Mutating an antibody Fv against a contact-dependent growth inhibition immunity protein

The target was a contact-dependent growth inhibition system immunity protein from Burkholderiales: MLDFWGGSVMGVHRILRCLFSACLNQDFDLIFGTADDAIRAFFDHGSRDEVLAAIEEIRAIVNMNLQESEAQKLILEDLGSCYYYPADWPSAALWLNHVVGLLGG

The starting binder was an antibody Fv: VH: EVQLVQSGAEVKKPGDSLKISCKGSGYSFTKHQIGWVRQKPGKGLEWMGIIYPENSDTRYSPSSLGQVSISVDKSISTAYLQWSSLKASDTAMYYCARYLLRRSGLLFFLVLDYWGQGTLVTVSS VL: QSVLTQPPSVSAAPGQKVTISCSGSNSNSGGDVNSWYQQLPETAPKLLIYEKRPRPSGIPDRFSGSKSGTSATLGITGLQTGDEADYYCGTDLGTGGSGVFGTGTKVTVL

A model of the two together, with the target as the first chain:
Amino acid sequence: MLDFWGGSVMGVHRILRCLFSACLNQDFDLIFGTADDAIRAFFDHGSRDEVLAAIEEIRAIVNMNLQESEAQKLILEDLGSCYYYPADWPSAALWLNHVVGLLGG
Amino acid sequence: EVQLVQSGAEVKKPGDSLKISCKGSGYSFTKHQIGWVRQKPGKGLEWMGIIYPENSDTRYSPSSLGQVSISVDKSISTAYLQWSSLKASDTAMYYCARYLLRRSGLLFFLVLDYWGQGTLVTVSS
Amino acid sequence: QSVLTQPPSVSAAPGQKVTISCSGSNSNSGGDVNSWYQQLPETAPKLLIYEKRPRPSGIPDRFSGSKSGTSATLGITGLQTGDEADYYCGTDLGTGGSGVFGTGTKVTVL
């Protein structure tokens, strides 16, 4: 059982949690425009190391082959995305691979 | 160079409608939000609202909500502030300003980096 | 409704330092004070500082900022007559008022 802060969970996805909770926050439409534009803003303003780390963290999640309900919980609850990808994408894997593309991966 | 050029001064009566404009040039107009800021005679700056031209998302201050309308015409890089029925208390200088997105650590924030020259609106009977 | 309070006026002789405080009552969203604006007489405001130091081109480094939570301070050293203006602190998206400006401070050079 992980501790309250989910020490291993918090450390495993640190950059991606930043990306989703800071860029895909509840005001992302006003601040950035679209979810894609928020990801592009992260690419444009982030360091090369941050962008590469985000890509690696996303790929690690895709490789876990999570059930869709597990992926939704991870992305929308644990990582804090206010962008509701199921409305626009048939699966988390498809959306996450799209995000890797926006990050230059 | 970035410029925001506003429409000229207006003298109106209570009950009149009015639409004032703010034309942006020298930058990608749809990539920067536009704010409207009012300054009543002898008073400080009062934020009225924001619009993102890319998607027309808007947010109003509590005092502006339901009192004015903010809009854009992307084809001519122009933002608007509009009243359906002016009041004497609407007498003020109105500025448009461009937002610049910045990052500090893990947070993004917006600042107003370029300002229009202002449009004086006088409402009197 | 949240208000960012500034002193109405400050004054000093040329060459001296002035400081302008900006304090809030509370903020739930919209972020901390992150910017300062200068409004010279009969002109539009302009961005003076974000993130504690001048970042816009042409702003002298004798302007500086500091902050602690919802409280911020603008410092002007080497005060010049051309610094006579109104100064406003600002936030990104303030609580209850979104995009809040401070009440403004008139700087007078004696």
């Amino acid at each position: 059982m992980l501790d309250f802060w989910g020490g291993s969970v918090m450390g495993v996805h640190r950059i991606l949690r930043c990306l989703f909770s800071a860029c895909l926050n509840q005001d992302f439409d006003l601040i950035f425009g679209t979810a894609d534009d928020a990801i592009r803003a992260f690419f444009d303003h982030g360091s090369r190391d941050e962008v590469l780390a985000a890509i690696e963290e996303i790929r690690a999640i895709v490789n876990m082959n999570l059930q869709e309900s597990e992926a939704q919980k991870l992305i929308l609850e644990d990582l804090g995305s206010c962008y509701y990808y199921p409305a626009d994408w048939p699966s988390a894997a498809l959306w996450l691979n799209h995000v890797v593309g926006l990050l230059g991966g | 160079e970035v410029q925001l050029v506003q429409s000229g001064a207006e003298v109106k009566k209570p009950g009149d409608s009015l639409k004032i404009s703010c034309k942006g040039s020298g930058y990608s107009f749809t990539k920067h939000q536009i704010g409207w800021v009012r300054q009543k005679p002898g008073k400080g700056l009062e934020w009225m609202g924001i619009i993102y031209p890319e998607n027309s998302d808007t947010r109003y201050s509590p005092s502006s909500l339901g009192q004015v309308s903010i809009s854009v015409d992307k084809s001519i890089s122009t933002a608007y502030l509009q009243w359906s029925s002016l009041k004497a208390s609407d007498t003020a200088m109105y500025y448009c300003a461009r937002y610049l997105l910045r990052r500090s650590g893990l947070l993004f924030f917006l600042v107003l980096d370029y300002w229009g020259q202002g449009t004086l609106v006088t409402v009197s009977s | 409704q949240s208000v960012l309070t500034q002193p109405p006026s400050v004054s000093a002789a040329p060459g001296q330092k002035v400081t302008i405080s900006c304090s809030g009552s509370n903020s739930n969203s919209g972020g901390d004070v992150n910017s300062w604006y200068q409004q010279l007489p009969e002109t539009a405001p302009k961005l003076l500082i974000y993130e504690k130091r001048p970042r816009p081109s042409g702003i002298p480094d004798r302007f500086s900022g500091s902050k602690s939570g919802t409280s911020a301070t603008l410092g002007i050293t080497g005060l010049q007559t051309g610094d006579e203006a109104d100064y406003y602190c600002g936030t990104d998206l303030g609580t209850g008022g979104s995009g809040v400006f401070g009440t403004g401070t008139k700087v007078t050079v004696l």

The site combined a target loop and neighbouring helices. Heavy CDR-H2 faced the target stretch from Asp27 to Gly33, where acidic residues adjoin hydrophobic Leu30, Ile31 and Phe32. Heavy CDR-H3 reached target Cys18, Cys23, Phe32, Ala41, His45 and Glu50.

Binder residues are marked heavy or light and numbered sequentially along each chain. All structures and effects on binding were computed, so they are plausible estimates rather than measurements.

1. The first trial combined heavy L101N + R103A in CDR-H3. The leucine had rested against target Phe32, while the arginine touched target His45 and formed a salt bridge with Glu50. The pair was predicted to be strongly affinity-reducing and was discarded. No reliable pose emerged. Losing hydrophobic and charged contacts together probably hurt, but their shares could not be separated.

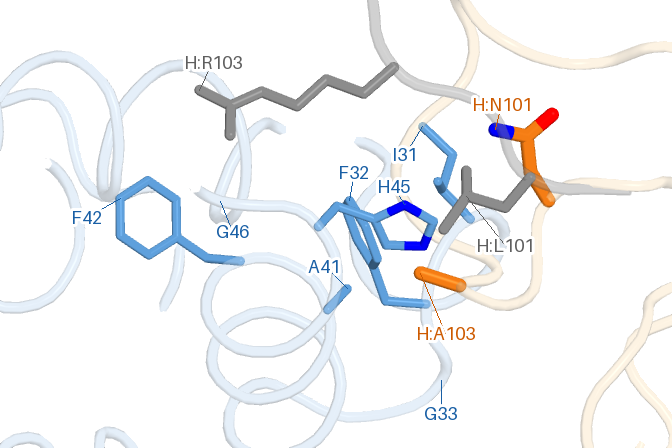
Heavy L101N + R103A laid onto the earlier pose near target Phe32 and His45, with old side chains gray, new ones orange and target residues blue. In every panel, a dashed line is a polar contact in that particular model; only those that persist from model to model count as bonds in the text.

2. Light L93Y replaced a CDR-L3 leucine that only grazed target Asp27. The change increased predicted affinity and became the running best. The tyrosine hydrogen-bonded to target Asp27 and lay against Leu30, while heavy Arg59 gained a salt bridge to target Asp29. A ring tipped with a hydroxyl apparently suited this partly polar, partly hydrophobic patch.

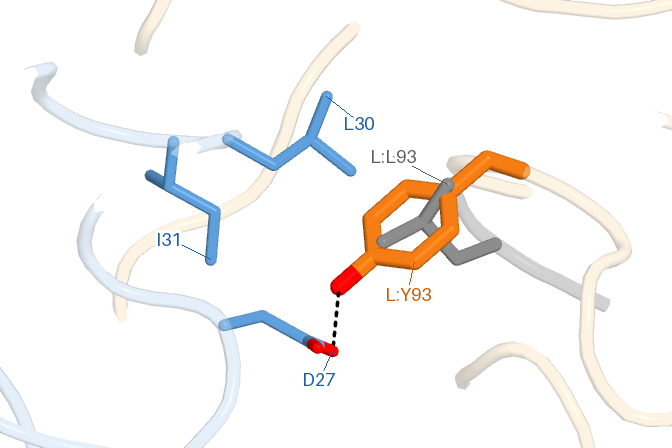
Light L93Y beside target Asp27, Leu30 and Ile31.

3. Light Y93R exchanged that tyrosine, with its contacts to target Asp27 and Leu30, for arginine. Against the running best, the computed outcome was negative for binding, so tyrosine stayed. Arginine formed a salt bridge with target Asp27 but lost Leu30, suggesting that charge pairing could not replace the ring's packing.

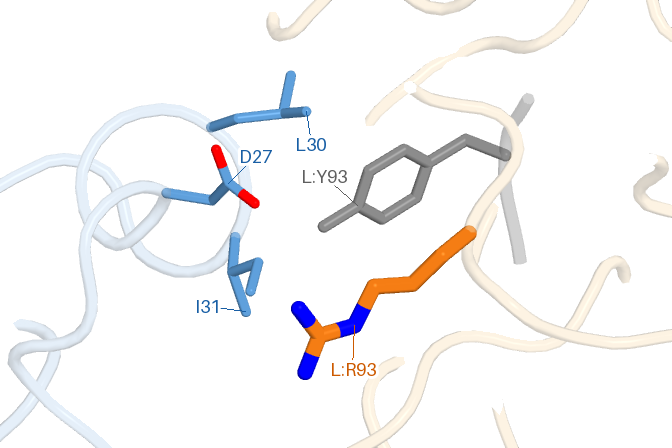
Light Y93R beside target Asp27, Leu30 and Ile31.

4. Heavy R103Y + F108W altered an arginine that engaged target His45 and Glu50, and a phenylalanine that touched target Cys23, Phe32, Ala41 and His45. The variant was predicted to bind better, and both mutations were kept. The tyrosine met target His45 and Gly46 and hydrogen-bonded to Glu50. The tryptophan retained its predecessor's contacts and added target Ala22 and Phe42. Broader aromatic packing seemingly outweighed the loss of CDR-H2 hydrogen bonds to the target backbone, although neither mutation was tested alone.

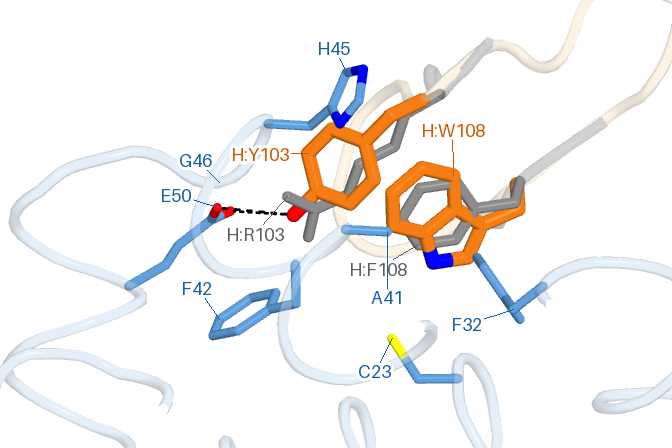
Heavy R103Y + F108W among target Cys23, Phe32, Phe42, His45 and Glu50.

5. Light G94K put lysine in place of a CDR-L3 glycine with no stable target contact. The mutation was predicted to be roughly affinity-neutral and was not adopted. Lysine found no lasting partner either, which probably explains the lack of effect.

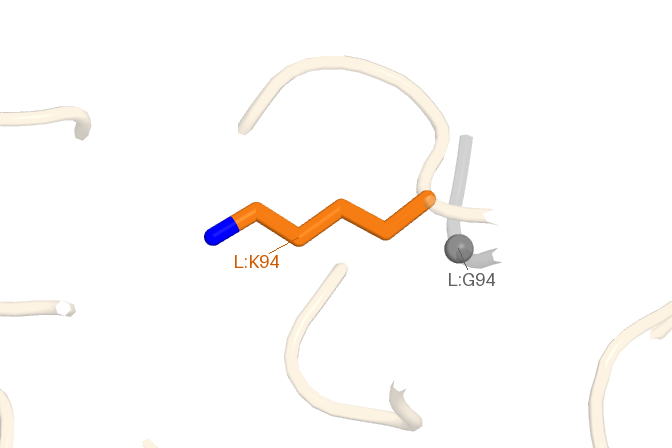
Light G94K, with no target residue close enough to be drawn.

6. Heavy D57S replaced a CDR-H2 aspartate that touched target Leu30 and sat near the similarly charged Asp29. The change raised predicted affinity and joined the running best. Serine fitted against both target residues, so the likely benefit was relief of charge repulsion.

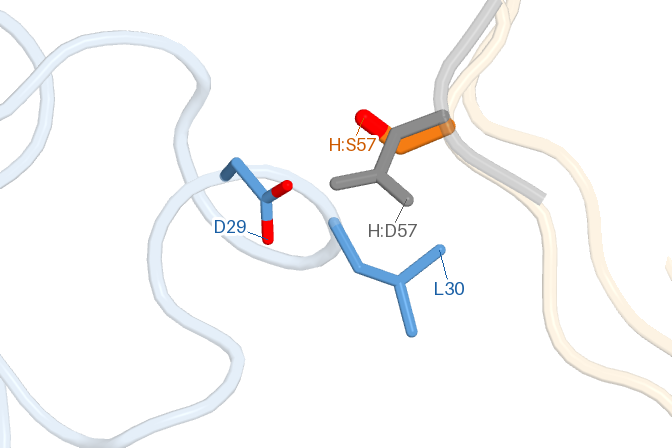
Heavy D57S beside target Asp29 and Leu30.

7. Heavy Y52F + light Y93A changed two tyrosines. The first, in CDR-H2, lay against target Leu30, Phe32 and Gly33, and the second engaged target Asp27, Leu30 and Ile31. The computed outcome was strongly negative for binding relative to the running best. Phenylalanine preserved the packing, but alanine lost contact, and heavy Arg59 lost its bridge to target Asp29. This pointed toward the light mutation without excluding a cost from the heavy one.

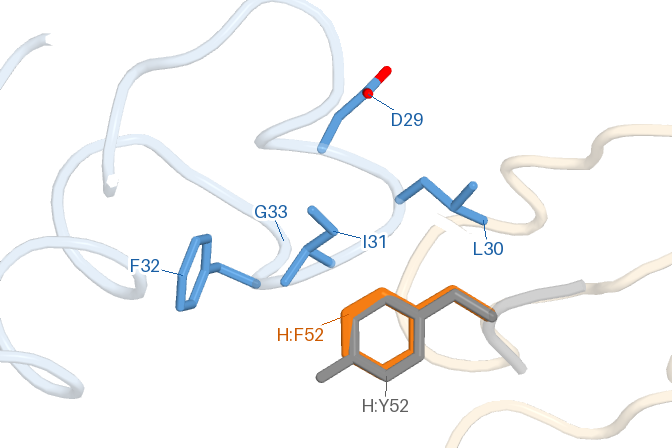
Heavy Y52F beside target Leu30, Phe32 and Gly33.

8. Heavy Y52T removed the ring that covered target Leu30, Phe32 and Gly33. The variant was predicted to bind far worse and was dropped. Threonine hydrogen-bonded to the backbone of target Leu30, but the ring's packing disappeared, as did the bridge from heavy Arg59 to target Asp29. New hydrogen bonding apparently could not repay those losses.

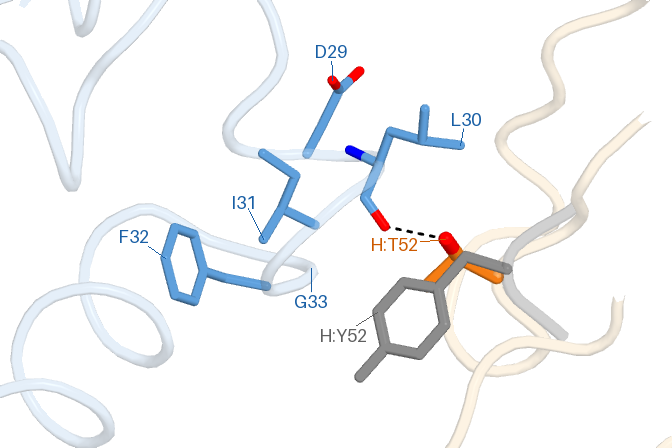
Heavy Y52T beside target Leu30, Phe32 and Gly33.

9. Heavy R59N replaced the CDR-H2 arginine that bridged target Asp27 and Asp29 and leaned on Leu30. The mutation was predicted to be affinity-reducing. Asparagine only brushed target Asp27 and Leu30, presumably lacking both the reach and the charge for this acidic patch.

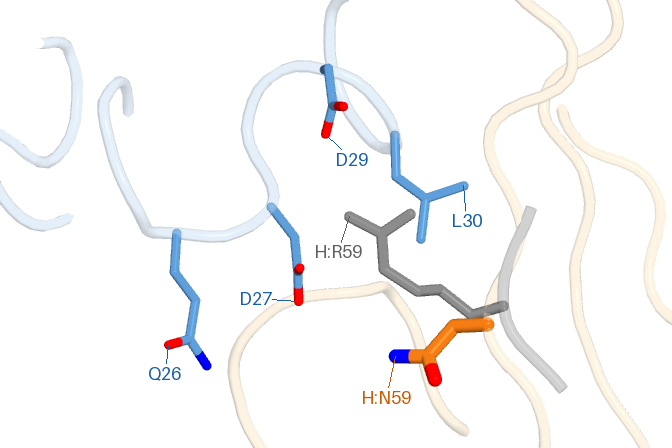
Heavy R59N near target Asp27, Asp29 and Leu30.

10. Heavy S57W introduced tryptophan where serine touched target Asp29 and Leu30. The change greatly decreased predicted affinity. Tryptophan touched the same residues, but heavy Arg59 lost its bridge to target Asp29. The bulky ring may have crowded that neighbouring interaction.

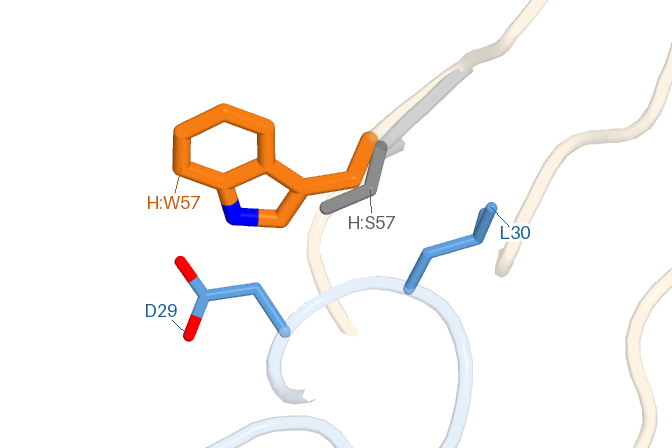
Heavy S57W beside target Asp29 and Leu30.

11. Light Y93D substituted aspartate for the tyrosine contacting target Asp27, Leu30 and Ile31. Compared with the running best, the computed effect on binding was negative. Aspartate held no stable contact, probably because it was short and shared the charge of target Asp27.

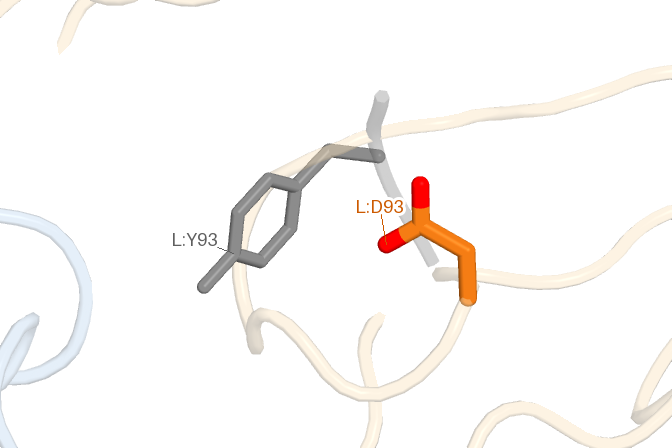
Light Y93D, with the old binder laid onto the new pose and no target residue close enough to be drawn.

12. Heavy S57W + R59Y replaced both the serine beside target Asp29 and Leu30 and the arginine bridging target Asp27 and Asp29. The variant was expected to bind far worse and was set aside. Its pose was too uncertain to interpret. The tryptophan had already been costly alone, and removing the positive charge may have added to the damage.

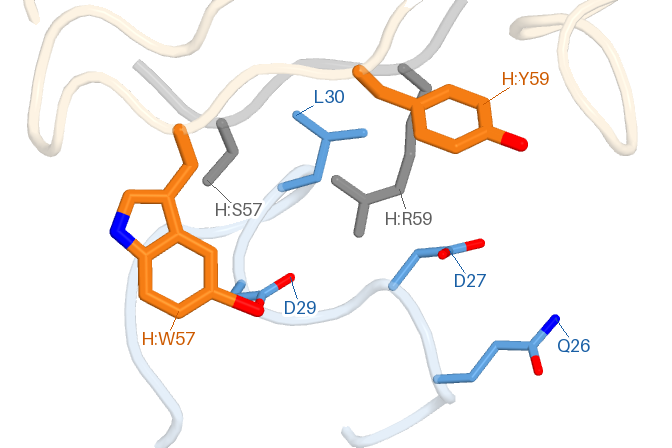
Heavy S57W + R59Y near target Asp27, Asp29 and Leu30.

13. Heavy I50L + Y103W changed a CDR-H2 isoleucine touching target Leu30 and the tyrosine contacting target Phe42, His45, Gly46 and Glu50. The pair was predicted to be affinity-reducing. Leucine still touched target Leu30, while tryptophan kept the hydrogen bond to target Glu50 and traded Gly46 for Ala22. However, heavy Tyr52 lost target Leu30, and heavy Ser57 and Arg59 lost their interactions with target Asp29. Either mutation could have unsettled CDR-H2.

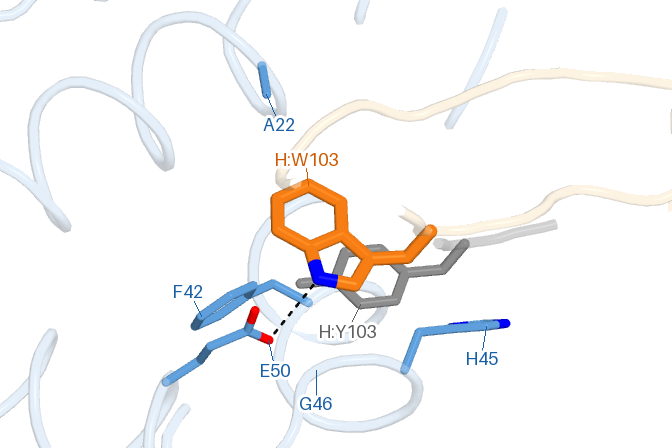
Heavy Y103W among target Ala22, Phe42, His45, Gly46 and Glu50.

14. Heavy Y52W enlarged the ring lying against target Leu30, Phe32 and Gly33. The change sharply lowered predicted affinity. Tryptophan retained target Phe32 and Gly33 but lost Leu30. A poorer shape match was plausible, although this small contact change did not fully explain so large a drop.

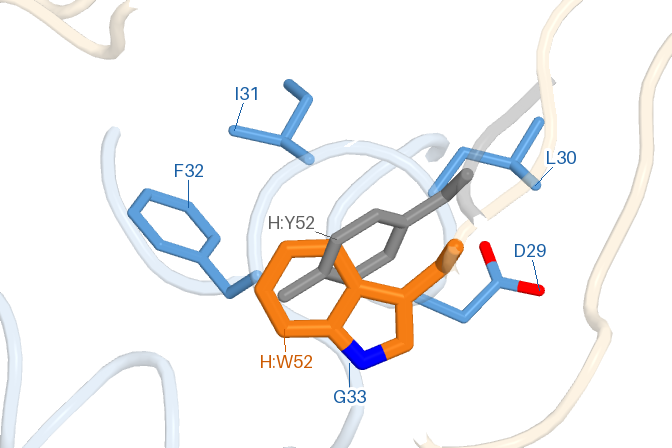
Heavy Y52W beside target Leu30, Phe32 and Gly33.

15. Heavy W108V shrank the residue seated among target Ala22, Cys23, Phe32, Ala41, Phe42 and His45. Against the running best, the computed outcome was unfavorable for binding. Valine reached only target Phe32. Heavy Tyr103 picked up target Phe32 and Ala41 but lost Gly46 and its hydrogen bond to Glu50, as though shifting toward space that valine could not fill.

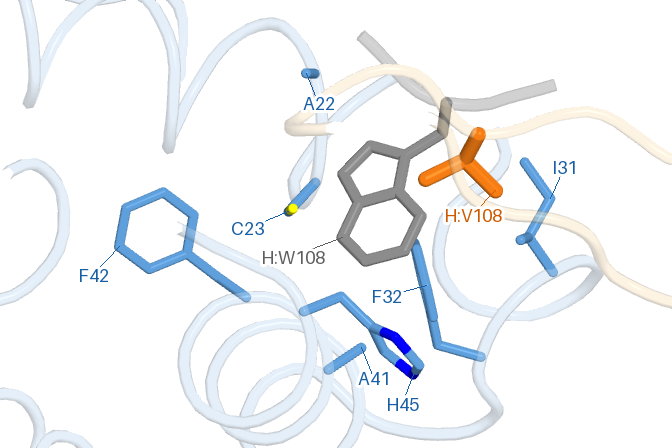
Heavy W108V among target Ala22, Cys23, Phe32, Ala41, Phe42 and His45.

16. Heavy I50W + L106R replaced the isoleucine on target Leu30 and a CDR-H3 leucine on target Cys18 and Glu50. The variant was predicted to bind far worse and was rejected. The pose shifted, leaving tryptophan on target Ile31 and arginine skimming target Ser21 and Ala22. Heavy Lys31 gained a salt bridge to target Asp44, but heavy Gln33 and Asn55 lost hydrogen bonds to the target backbone. Added bulk, added charge or both may have displaced the binder.

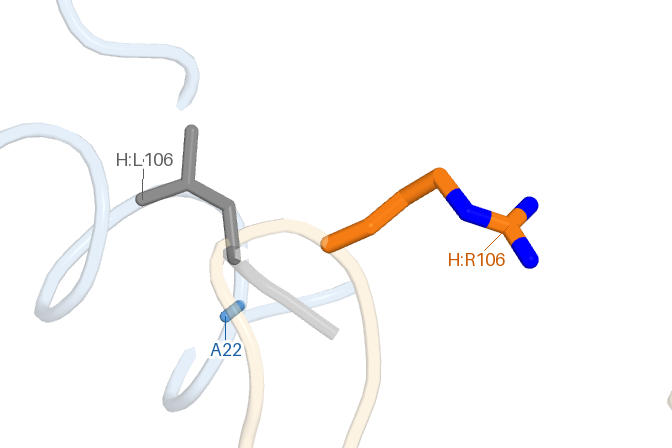
Heavy L106R near target Ala22, with the old binder laid onto the new pose.

17. Heavy R59Y, now alone, replaced the arginine that paired with target Asp27 and Asp29 and touched Leu30. The mutation was predicted to be strongly affinity-reducing. Tyrosine made only glancing contact with target Leu30. As with asparagine, loss of the salt bridges was the likely cause.

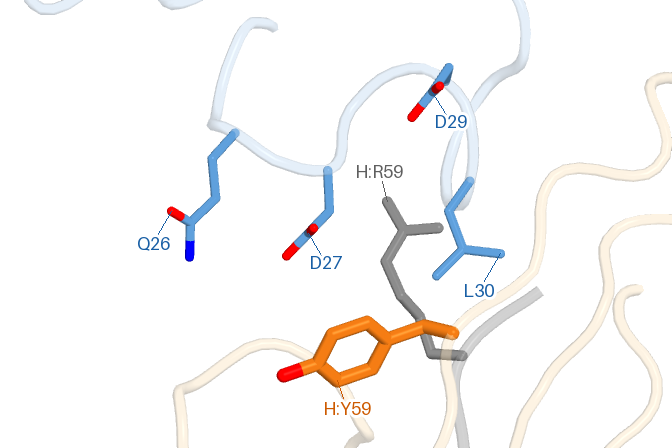
Heavy R59Y near target Asp27, Asp29 and Leu30.

The overall best design carried heavy D57S + R103Y + F108W and light L93Y. It had a confidently modelled interface and was predicted to bind far better than the start: VH: EVQLVQSGAEVKKPGDSLKISCKGSGYSFTKHQIGWVRQKPGKGLEWMGIIYPENSSTRYSPSSLGQVSISVDKSISTAYLQWSSLKASDTAMYYCARYLLRYSGLLWFLVLDYWGQGTLVTVSS VL: QSVLTQPPSVSAAPGQKVTISCSGSNSNSGGDVNSWYQQLPETAPKLLIYEKRPRPSGIPDRFSGSKSGTSATLGITGLQTGDEADYYCGTDYGTGGSGVFGTGTKVTVL

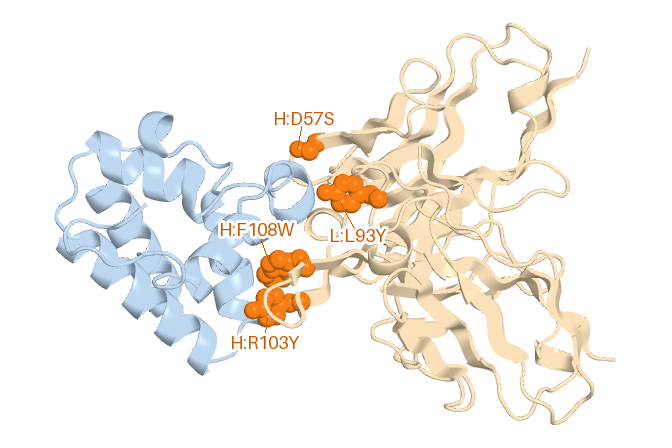
The final complex, with the target pale blue, the binder pale orange and side chains that differ from the start as orange spheres.

Along the target stretch from Asp27 to Gly33, the predictions favored tyrosine at heavy 52 for packing and at light 93 for packing plus a hydrogen bond. They favored arginine at heavy 59 to pair with the target aspartates, beside a small, uncharged residue at heavy 57. Against the target helices, they favored tryptophan at heavy 108 together with a hydrogen-bonding tyrosine at heavy 103. Heavy Gln33 and Asn55 held the target backbone, while heavy Ile50, Leu101 and Leu106 supplied aliphatic packing, though none of these was tested alone.

The predictions disfavored an acidic or bulky residue at heavy 57, loss of the charge at heavy 59, a larger ring at heavy 52, and removal of the rings at heavy 52, heavy 108 or light 93. A new salt bridge or hydrogen bond was a poor trade when it cost well-fitted aromatic packing.